Engineer: The target is tRNA pseudouridine synthase B from Pseudomonadota, an RNA-modifying enzyme, possibly just one domain of it.

Target sequence: MTPNRSEVHPMPNGILLLDKPRGLSSNRALQTVRRALGARKAGHVGTLDPLATGMLPICLDEATKIIALIEGGRKAYAFGISLGTRTATGDAEGAVVETQPVPVSTPQQIEAVLSGFRGEQQQVPPMYSALKRDGEPLYRLARAGIEVERAPRRVVLYRLELRAQLPDRLVLECECSKGTYVRVLAEDIAAVLGTCGHVDELRRLWVEPFAATTMLTLEATLADPSQALRSLLPADQAVLALPPLAFAEREVQALQQGQAVSGAAAGTLPAGVSAQVAATGTVAMPAALRVRLYRLSGEFLGLGEIVGGQVLPRRLFVT

Starting minibinder: MSDDKEYEKAKSKFYRELLKAIKEKNKKGKKKRLRRLLRRVRRSKNKAARKFAIKQIELVLSRLE

Predicted structure:
């Protein structure tokens, strides 16, 4: 179907916090949402495995320009560990490759084990991952039966809590740094308990910077796309760690033409523009400083960079 | 310098060594590596990390037989 050239089609320039259902890939969930909401472009922030449920942020249309700046925050998960069986993938989708007896553990023994995982630690990334060796994703090598040595990576567990204990299963919650593999954590917890194990249920509760924001299910999104569109987060909500600058129309026109403007020309921030919030490691701090750009009206223009007192346009939204 | 940072580094290093020992395929090899780790931990000067590490190694050893 060809769009009518005489019509104005407002773009849904925002972020949907999707509660992804189990069994659907991140890309299939993305395309389903994109079509239902009438977006021309979409991208998801990070990836959830098909078995996983929970928060998958989806940027629509012009909001896709900021995806790279959103990635890299803390994440929280709820997960289940099946004890006594190890699988090829480290989760319930893989074939069972090992079985061991499950020793009886007291809650105090489990807590002691968990306390050892809190804080800084090293993880060897799993072979079933999107990491690359010589241009090849590890998961492709793993499917081909090829195993390669992988360097340990630093991760941090800020929180790790037992929610339920069953004879052959633990239910846990965690808050962790970027790059943490819950499948590896689950296997390692089971190993220190004296058995083996795998993740049998995985839910991403939130990913920074969206920890305080309500998700919308795929079902609800499809049932009422108009309500889903009204519920989109404004794109600048994803980059509140960056300092805001507002400019009058002369400076905005210069920025939109690719020209630098003086940072000293910035005006008073409008009441509707949120102040900068504390960074949680989502933005690198180079010699040049990235900023959010606004009109004095409060309209978000996109991103800029301060270099030597000058503000350079970087990723401006076209609306 | 924070003692908490030193404790966290010692704990992280210990758990990495513990997991290496546990992942040895041979049960006799697991016990040998765990006992070697236990001897090394007992010589550690970090008293809080030493006590915790001994407890964890002994838990795993008790469950291998």
């Amino acid at each position: 179907m060809t769009p009518n050239r005489s019509e104005v089609h407002p773009m849904p320039n925002g972020i949907l916090l999707l509660d992804k259902p189990r069994g659907l890939s991140s890309n299939r969930a993305l395309q389903t949402v994109r079509r239902a909401l009438g977006a021309r472009k979409a991208g998801h922030v990070g990836t959830l495995d098909p078995l996983a449920t929970g928060m998958l942020p989806i940027c629509l249309d012009e909001a896709t320009k900021i995806i790279a700046l959103i990635e890299g925050g803390r994440k929280a998960y709820a997960f289940g560990i099946s004890l006594g069986t190890r699988t090829a993938t480290g989760d319930a989708e893989g074939a069972v490759v090992e079985t061991q007896p499950v020793p009886v553990s007291t809650p105090q023994q489990i807590e002691a084990v968990l306390s050892g995982f809190r804080g800084e630690q090293q993880q060897v990334p799993p072979m079933y991952s999107a990491l690359k060796r010589d241009g090849e994703p590890l998961y492709r090598l793993a499917r081909a039966g090829i195993e390669v040595e992988r360097a340990p990576r630093r991760v941090v567990l800020y929180r790790l809590e037992l929610r339920a204990q069953l004879p052959d299963r633990l239910v846990l919650e965690c808050e962790c740094s970027k790059g943490t593999y819950v499948r590896v954590l689950a296997e390692d917890i089971a190993a220190v308990l004296g058995t083996c194990g795998h993740v049998d249920e995985l839910r991403r509760l939130w990913v920074e910077p969206f920890a305080a924001t309500t998700m919308l299910t795929l079902e609800a999104t499809l049932a009422d796309p108009s309500q889903a569109l009204r519920s989109l987060l404004p794109a600048d909500q994803a980059v509140l760690a960056l300092p805001p600058l507002a400019f009058a129309e002369r400076e905005v026109q210069a920025l939109q033409q690719g020209q630098a403007v003086s940072g000293a020309a910035a005006g008073t921030l409008p009441a509707g523009v949120s102040a900068q919030v504390a960074a949680t490691g989502t933005v690198a701090m180079p010699a040049a400083l990235r900023v959010r750009l606004y009109r004095l009206s409060g309209e978000f223009l996109g991103l800029g960079e301060i270099v030597g007192g000058q503000v350079l346009p970087r990723r401006l939204f076209v609306t | 310098m924070s003692d908490d940072k030193e404790y966290e580094k010692a704990k992280s290093k210990f758990y990495r060594e513990l997991l290496k020992a546990i992942k040895e395929k041979n049960k006799k090899g697991k016990k040998k590596r765990l006992r070697r780790l236990l001897r090394r931990v007992r010589r550690s000067k970090n008293k809080a990390a030493r006590k915790f590490a001994i407890k964890q190694i002994e838990l795993v050893l008790s469950r291998l037989e």

Where does the binder sit?

Analyst: Its helices 1 and 3 lie against two helical stretches of the target, Q109 to F117 and E187 to L193, and nearby loops and strands. All structures and binding effects here are computed, with no experimental test.

Engineer: Each trial changes the parent, the best binder so far. The first makes L19→Y in helix 1, where leucine touches target F117, D188 and V192, and V60→Y in helix 3, where valine meets V192.

Analyst: Computed binding goes down sharply. Both tyrosines find hydrogen bonds, but the pose shifts and binder S12 and Y15 lose theirs to the target backbone. The rings are probably too bulky together.

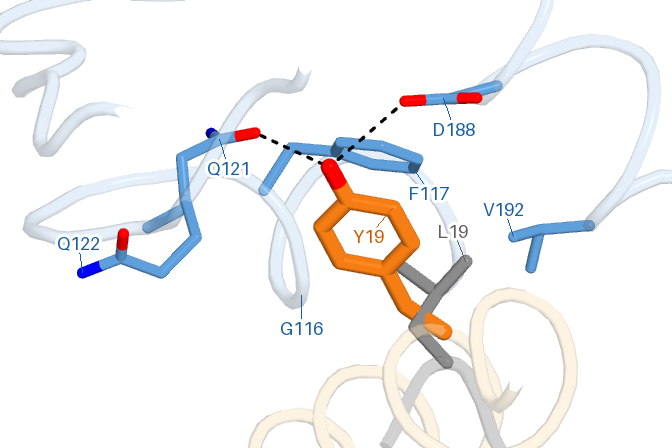
L19→Y near target F117, Q121 and D188, with the old side chain gray, the new orange and the target blue. Here and below, any dashes link polar atoms that lie close in one sampled model; a bond that most other predictions lack is treated as absent in the text.

Engineer: What about L19→I, I22→G and V60→M? Binder I22 rests on target A191 and V192.

Analyst: This is predicted to be beneficial and becomes the parent. I19 keeps target F117 and D188, M60 keeps V192, and G22 only grazes A191. Binder K23 gains E187 and A191, perhaps using the vacated space.

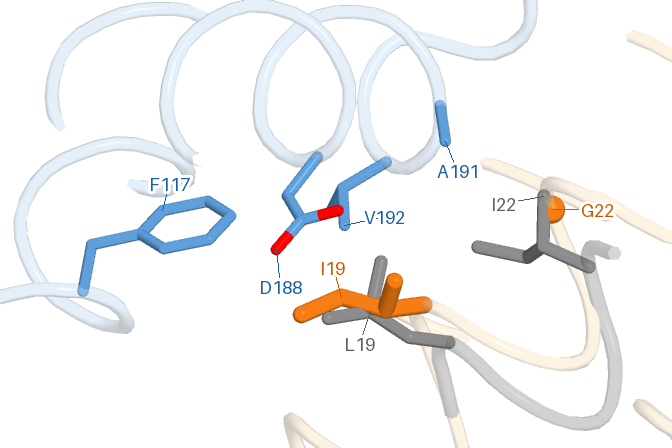
L19→I and I22→G beside target F117, D188, A191 and V192.

Engineer: Next are E8→H, R16→W and K23→I, in helix 1. E8 brushes the target's R118 to E120, R16 touches Q122, and K23 forms a salt bridge with D188.

Analyst: The predicted effect is negative. W16 adds target P152, but H8 has no lasting contact and I23 cannot pair with D188. Losing that charge pair likely matters.

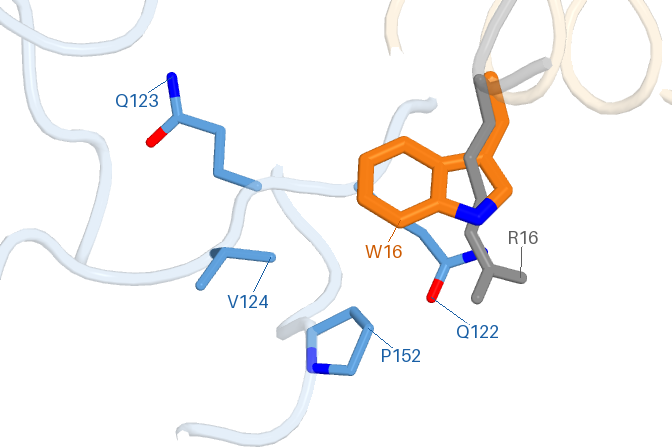
R16→W near target Q122 and P152.

Engineer: And K11→N with I19→L? K11 lies on target G116 and hydrogen-bonds to the backbone of S115 and R118; I19 contacts F117 and D188.

Analyst: That is far inferior by the score, with no reliable pose. Leucine was accommodated in the starting binder, so suspicion falls on asparagine, perhaps too short to reach those backbone groups.

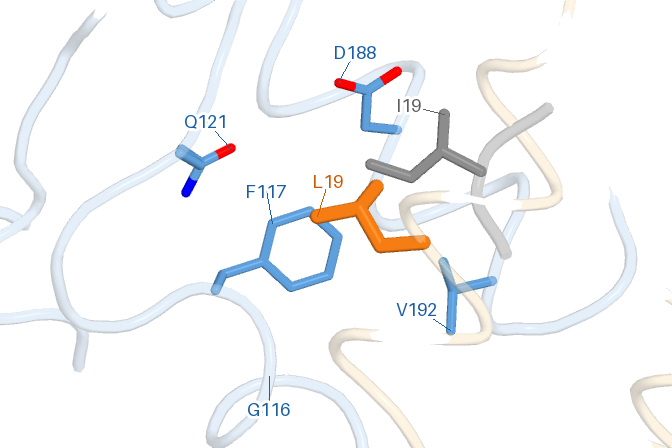
I19→L near target F117, D188 and V192.

Engineer: Suppose K11→S replaces that same lysine, and M60→W the methionine on target V192?

Analyst: Computed binding drops steeply, and the placement is uncertain. Serine may lack reach, or tryptophan may crowd V192.

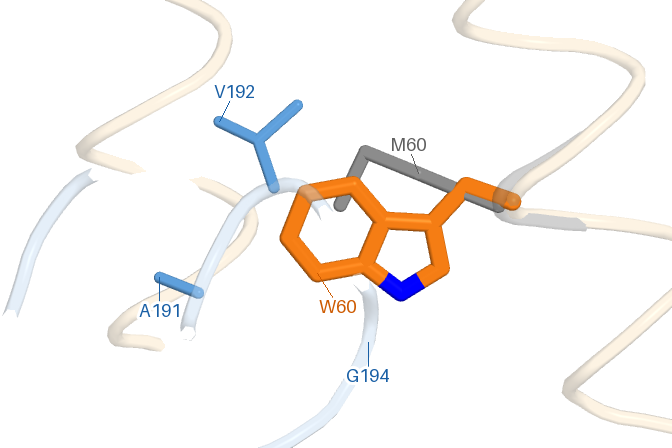
M60→W near target A191, V192 and G194.

Engineer: Then E8→A, K11→P and L59→A? The first two face the target around R118; L59, in helix 3, touches Q109.

Analyst: They are predicted to be strongly deleterious. None holds a stable contact, and binder R63 loses hydrogen bonds to target V104, S105 and Q109. Proline may distort helix 1 while alanine loosens helix 3's packing.

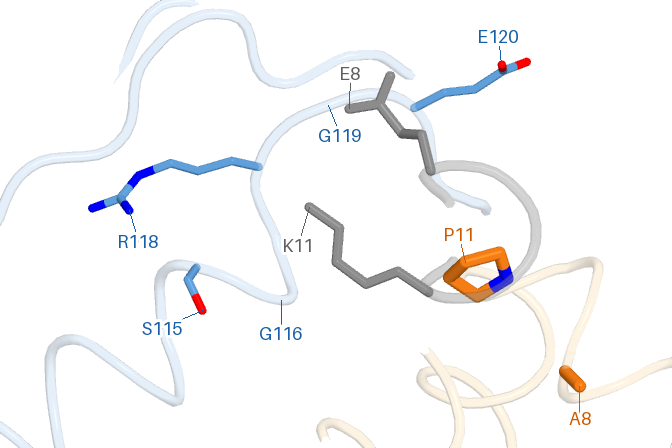
K11→P and E8→A beside target S115, G116 and R118.

Engineer: Consider Y15→P, I19→Y and K30→Y. Y15, in helix 1, hydrogen-bonds to the target's V113 backbone and contacts G116, F117 and V192. I19 also meets F117, and K30, in helix 2, skims Q100.

Analyst: The predicted effect is strongly negative. The binder sits differently, with positions 15 and 19 disengaged and Y30 against target R86. A mid-helix proline plausibly disrupts the binding face.

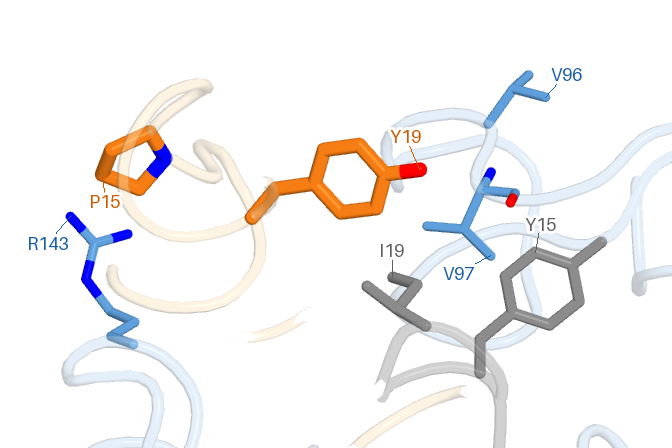
I19→Y and Y15→P with target V96, V97 and R143.

Engineer: What of E8→P, K23→E and F52→T? E8 is peripheral, K23 pairs with target D188, and F52, in helix 3, covers A112 and G116.

Analyst: Computed binding goes far down, without a dependable pose. Glutamate would face the acidic E187 and D188, though the proline or lost ring could also be responsible.

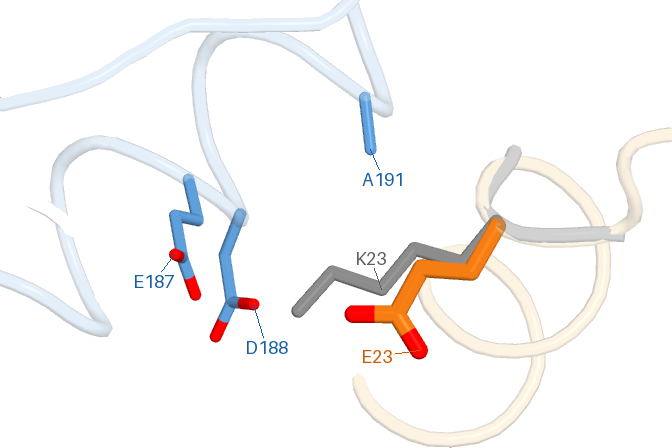
K23→E near target E187, D188 and A191.

Engineer: How about K13→E in helix 1 and K47→E in helix 3? Neither lysine consistently touches the target.

Analyst: The pair is superior by the score and is carried forward. Neither glutamate engages the target, and binder F52 loses G116, so contacts don't explain it. Reducing the binder's large positive charge might help.

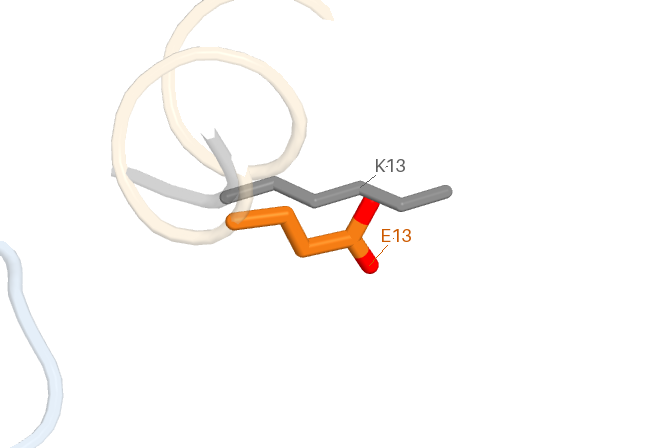
K13→E, with no target residue close enough to draw.

Engineer: Now L18→Y, K23→E and F52→V. L18, in helix 1, touches target V192, K23 still pairs with D188, and F52 rests on A112.

Analyst: This trial is predicted to be highly deleterious, and no trustworthy pose emerges. Charge repulsion is again plausible, but again position 52 also loses its ring.

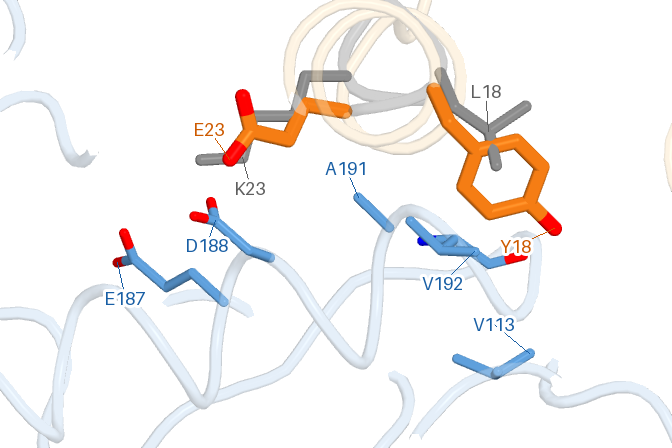
K23→E and L18→Y beside target E187, D188 and V192.

Engineer: And Y15→S with G22→R? The tyrosine spans target V113, G116, F117 and V192; the glycine just reaches A191.

Analyst: Computed binding falls heavily, leaving the pose unresolved. Serine offers little packing surface, and arginine may not fit beside A191.

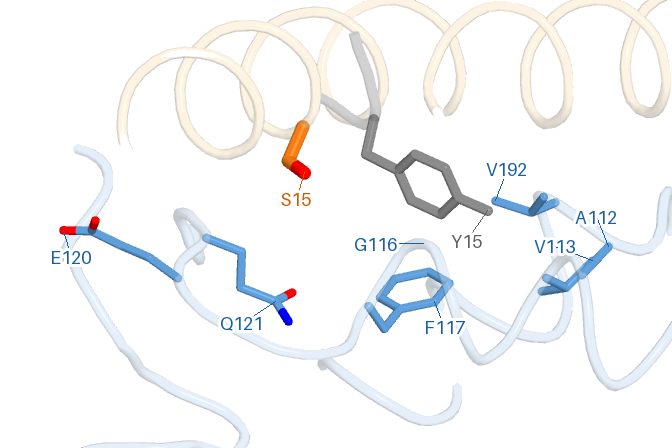
Y15→S near target V113, G116 and F117.

Engineer: Take K25→E, Q56→N and L59→M. K25 is in a loop with no regular target contact; in helix 3, Q56 touches target A112 and L59 touches Q109.

Analyst: The variant is much inferior by the score and has no convincing pose. The helix 3 changes look conservative, and the contacts offer no clear cause.

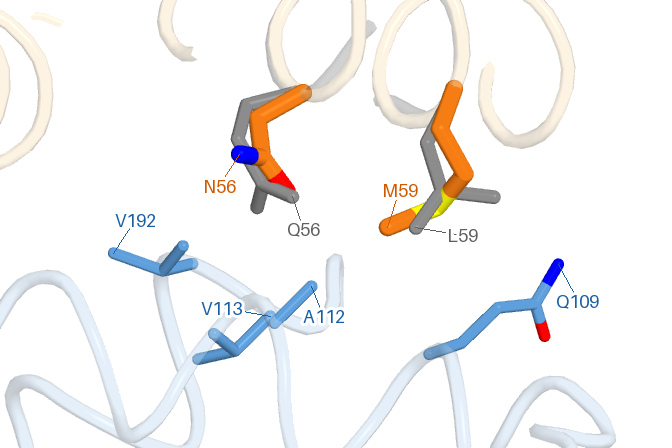
L59→M and Q56→N near target Q109 and A112.

Engineer: What about F52→I and R63→Q? F52 meets target A112. R63, in helix 3, lies against P103 and hydrogen-bonds to S105, Q109 and the backbone of V104 and L193.

Analyst: The predicted effect is negative. I52 loses contact, Q63 retains only P103 and L193, and binder Q56 moves from A112 to V192. Helix 3 probably loses grip at both changed positions.

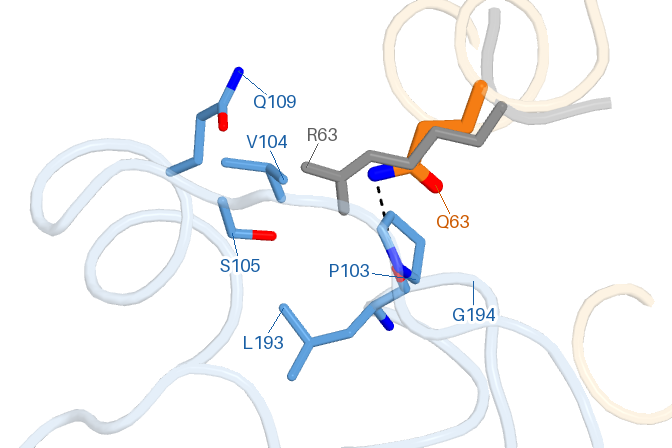
R63→Q among target P103, S105, Q109 and L193.

Engineer: And R63→Q with Y15→M, replacing the tyrosine over target G116 and F117?

Analyst: That is predicted to be neutral, so the parent stays. M15 keeps G116 and F117, while Q63 bonds only to the L193 backbone. This suggests the tyrosine's hydrogen bond is dispensable, and that F52→I contributed to the previous loss.

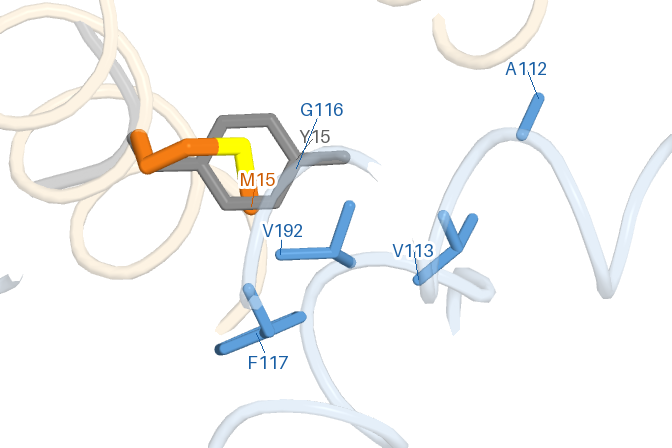
Y15→M near target V113, G116 and F117.

Engineer: Next come K23→V, K30→Q and L59→Y, at residues contacting target D188, Q100 (faintly) and Q109, respectively.

Analyst: Computed binding goes down greatly, with no well-defined pose. The missing salt bridge is one suspect; a poorly accommodated tyrosine hydroxyl is another.

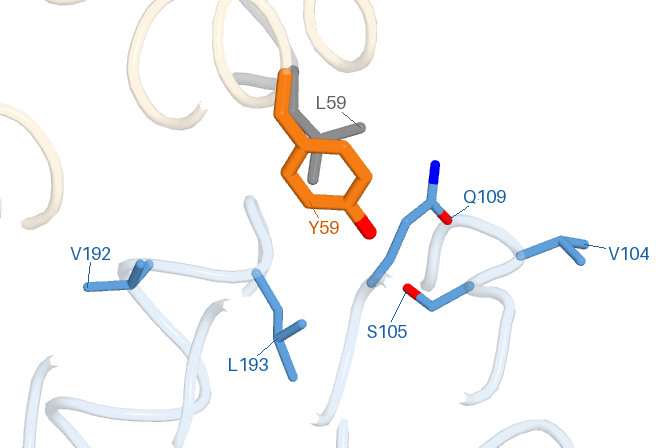
L59→Y near target Q109, V192 and L193.

Engineer: How do Y15→T and R63→Y fare? They replace the ring on target F117 and the arginine reaching V104, S105, Q109 and L193.

Analyst: They are about level by the score and are not kept. T15 touches F117 and hydrogen-bonds to the G116 backbone; Y63 lies against P103 and L193 and bonds to S105. New contacts seem to offset those lost.

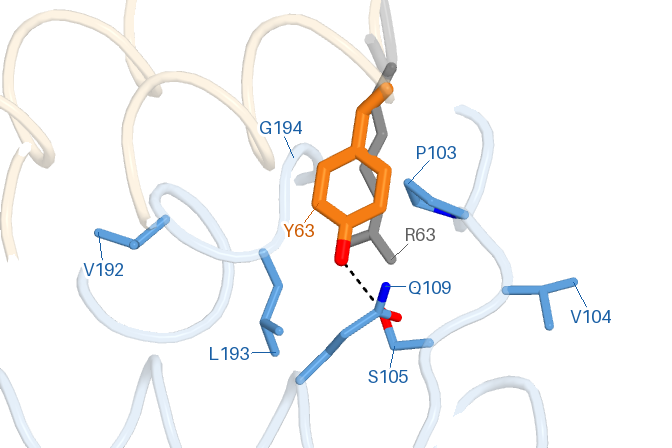
R63→Y beside target P103, S105 and L193.

Engineer: What about E8→Q, Y15→M and L59→F? E8 grazes target E120, Y15 covers G116 and F117, and L59 touches Q109.

Analyst: This is predicted to be beneficial, and all three are kept. Q8 stays peripheral, M15 holds G116 and F117, and F59 reaches V113 and L193 as well as Q109. Binder Q56 gains a hydrogen bond to the A112 backbone. The added hydrophobic packing of F59 is a likely contributor, though no variant isolates it.

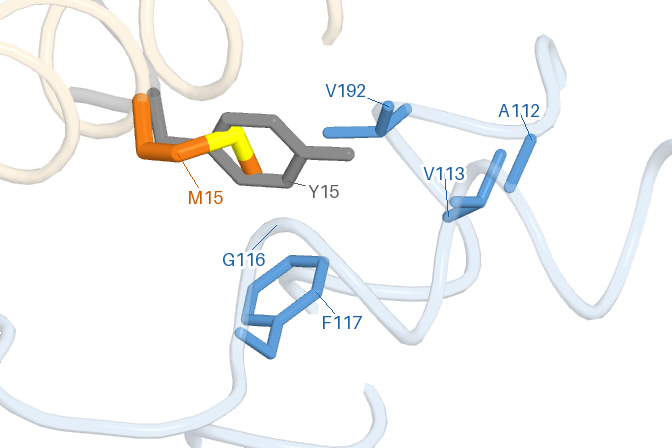
Y15→M beside target A112, G116 and F117.

Engineer: Which design comes out on top?

Analyst: That last one, far superior to the start by the score, with a confidently modeled interface. It carries E8→Q, K13→E, Y15→M, L19→I, I22→G, K47→E, L59→F and V60→M.

Final sequence: MSDDKEYQKAKSEFMRELIKAGKEKNKKGKKKRLRRLLRRVRRSKNEAARKFAIKQIEFMLSRLE

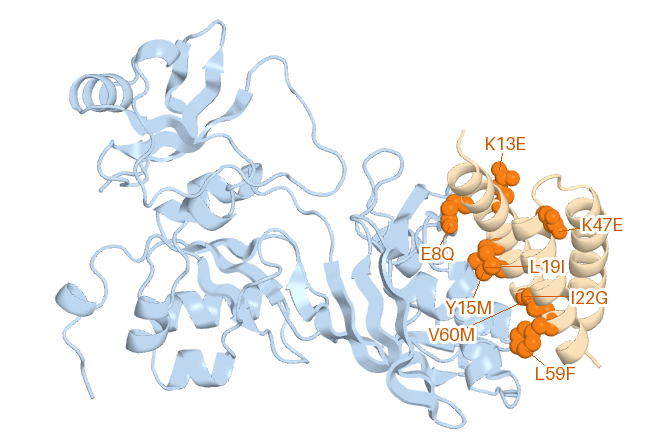
The final complex, target pale blue and binder pale orange, with side chains differing from the start as orange spheres.

Engineer: So what does this target want?

Analyst: The predictions favor a hydrophobic center: binder M15 and I19 on target F117, M60 on V192, and aromatic F52 and F59 on G116 and V113/L193. Position 15 also accepts tyrosine or threonine, and glycine suffices at 22.

Around that center they favor long polar side chains: binder K11 reaching the target's S115 and R118 backbone, K23 pairing with D188, and R63 bonding around S105, although 63 tolerates alternatives in some combinations.

They disfavor replacing K11 or K23, shrinking F52, prolines in helix 1, and large rings at 19 or 60. Because changes always come in groups, each of these preferences is an inference.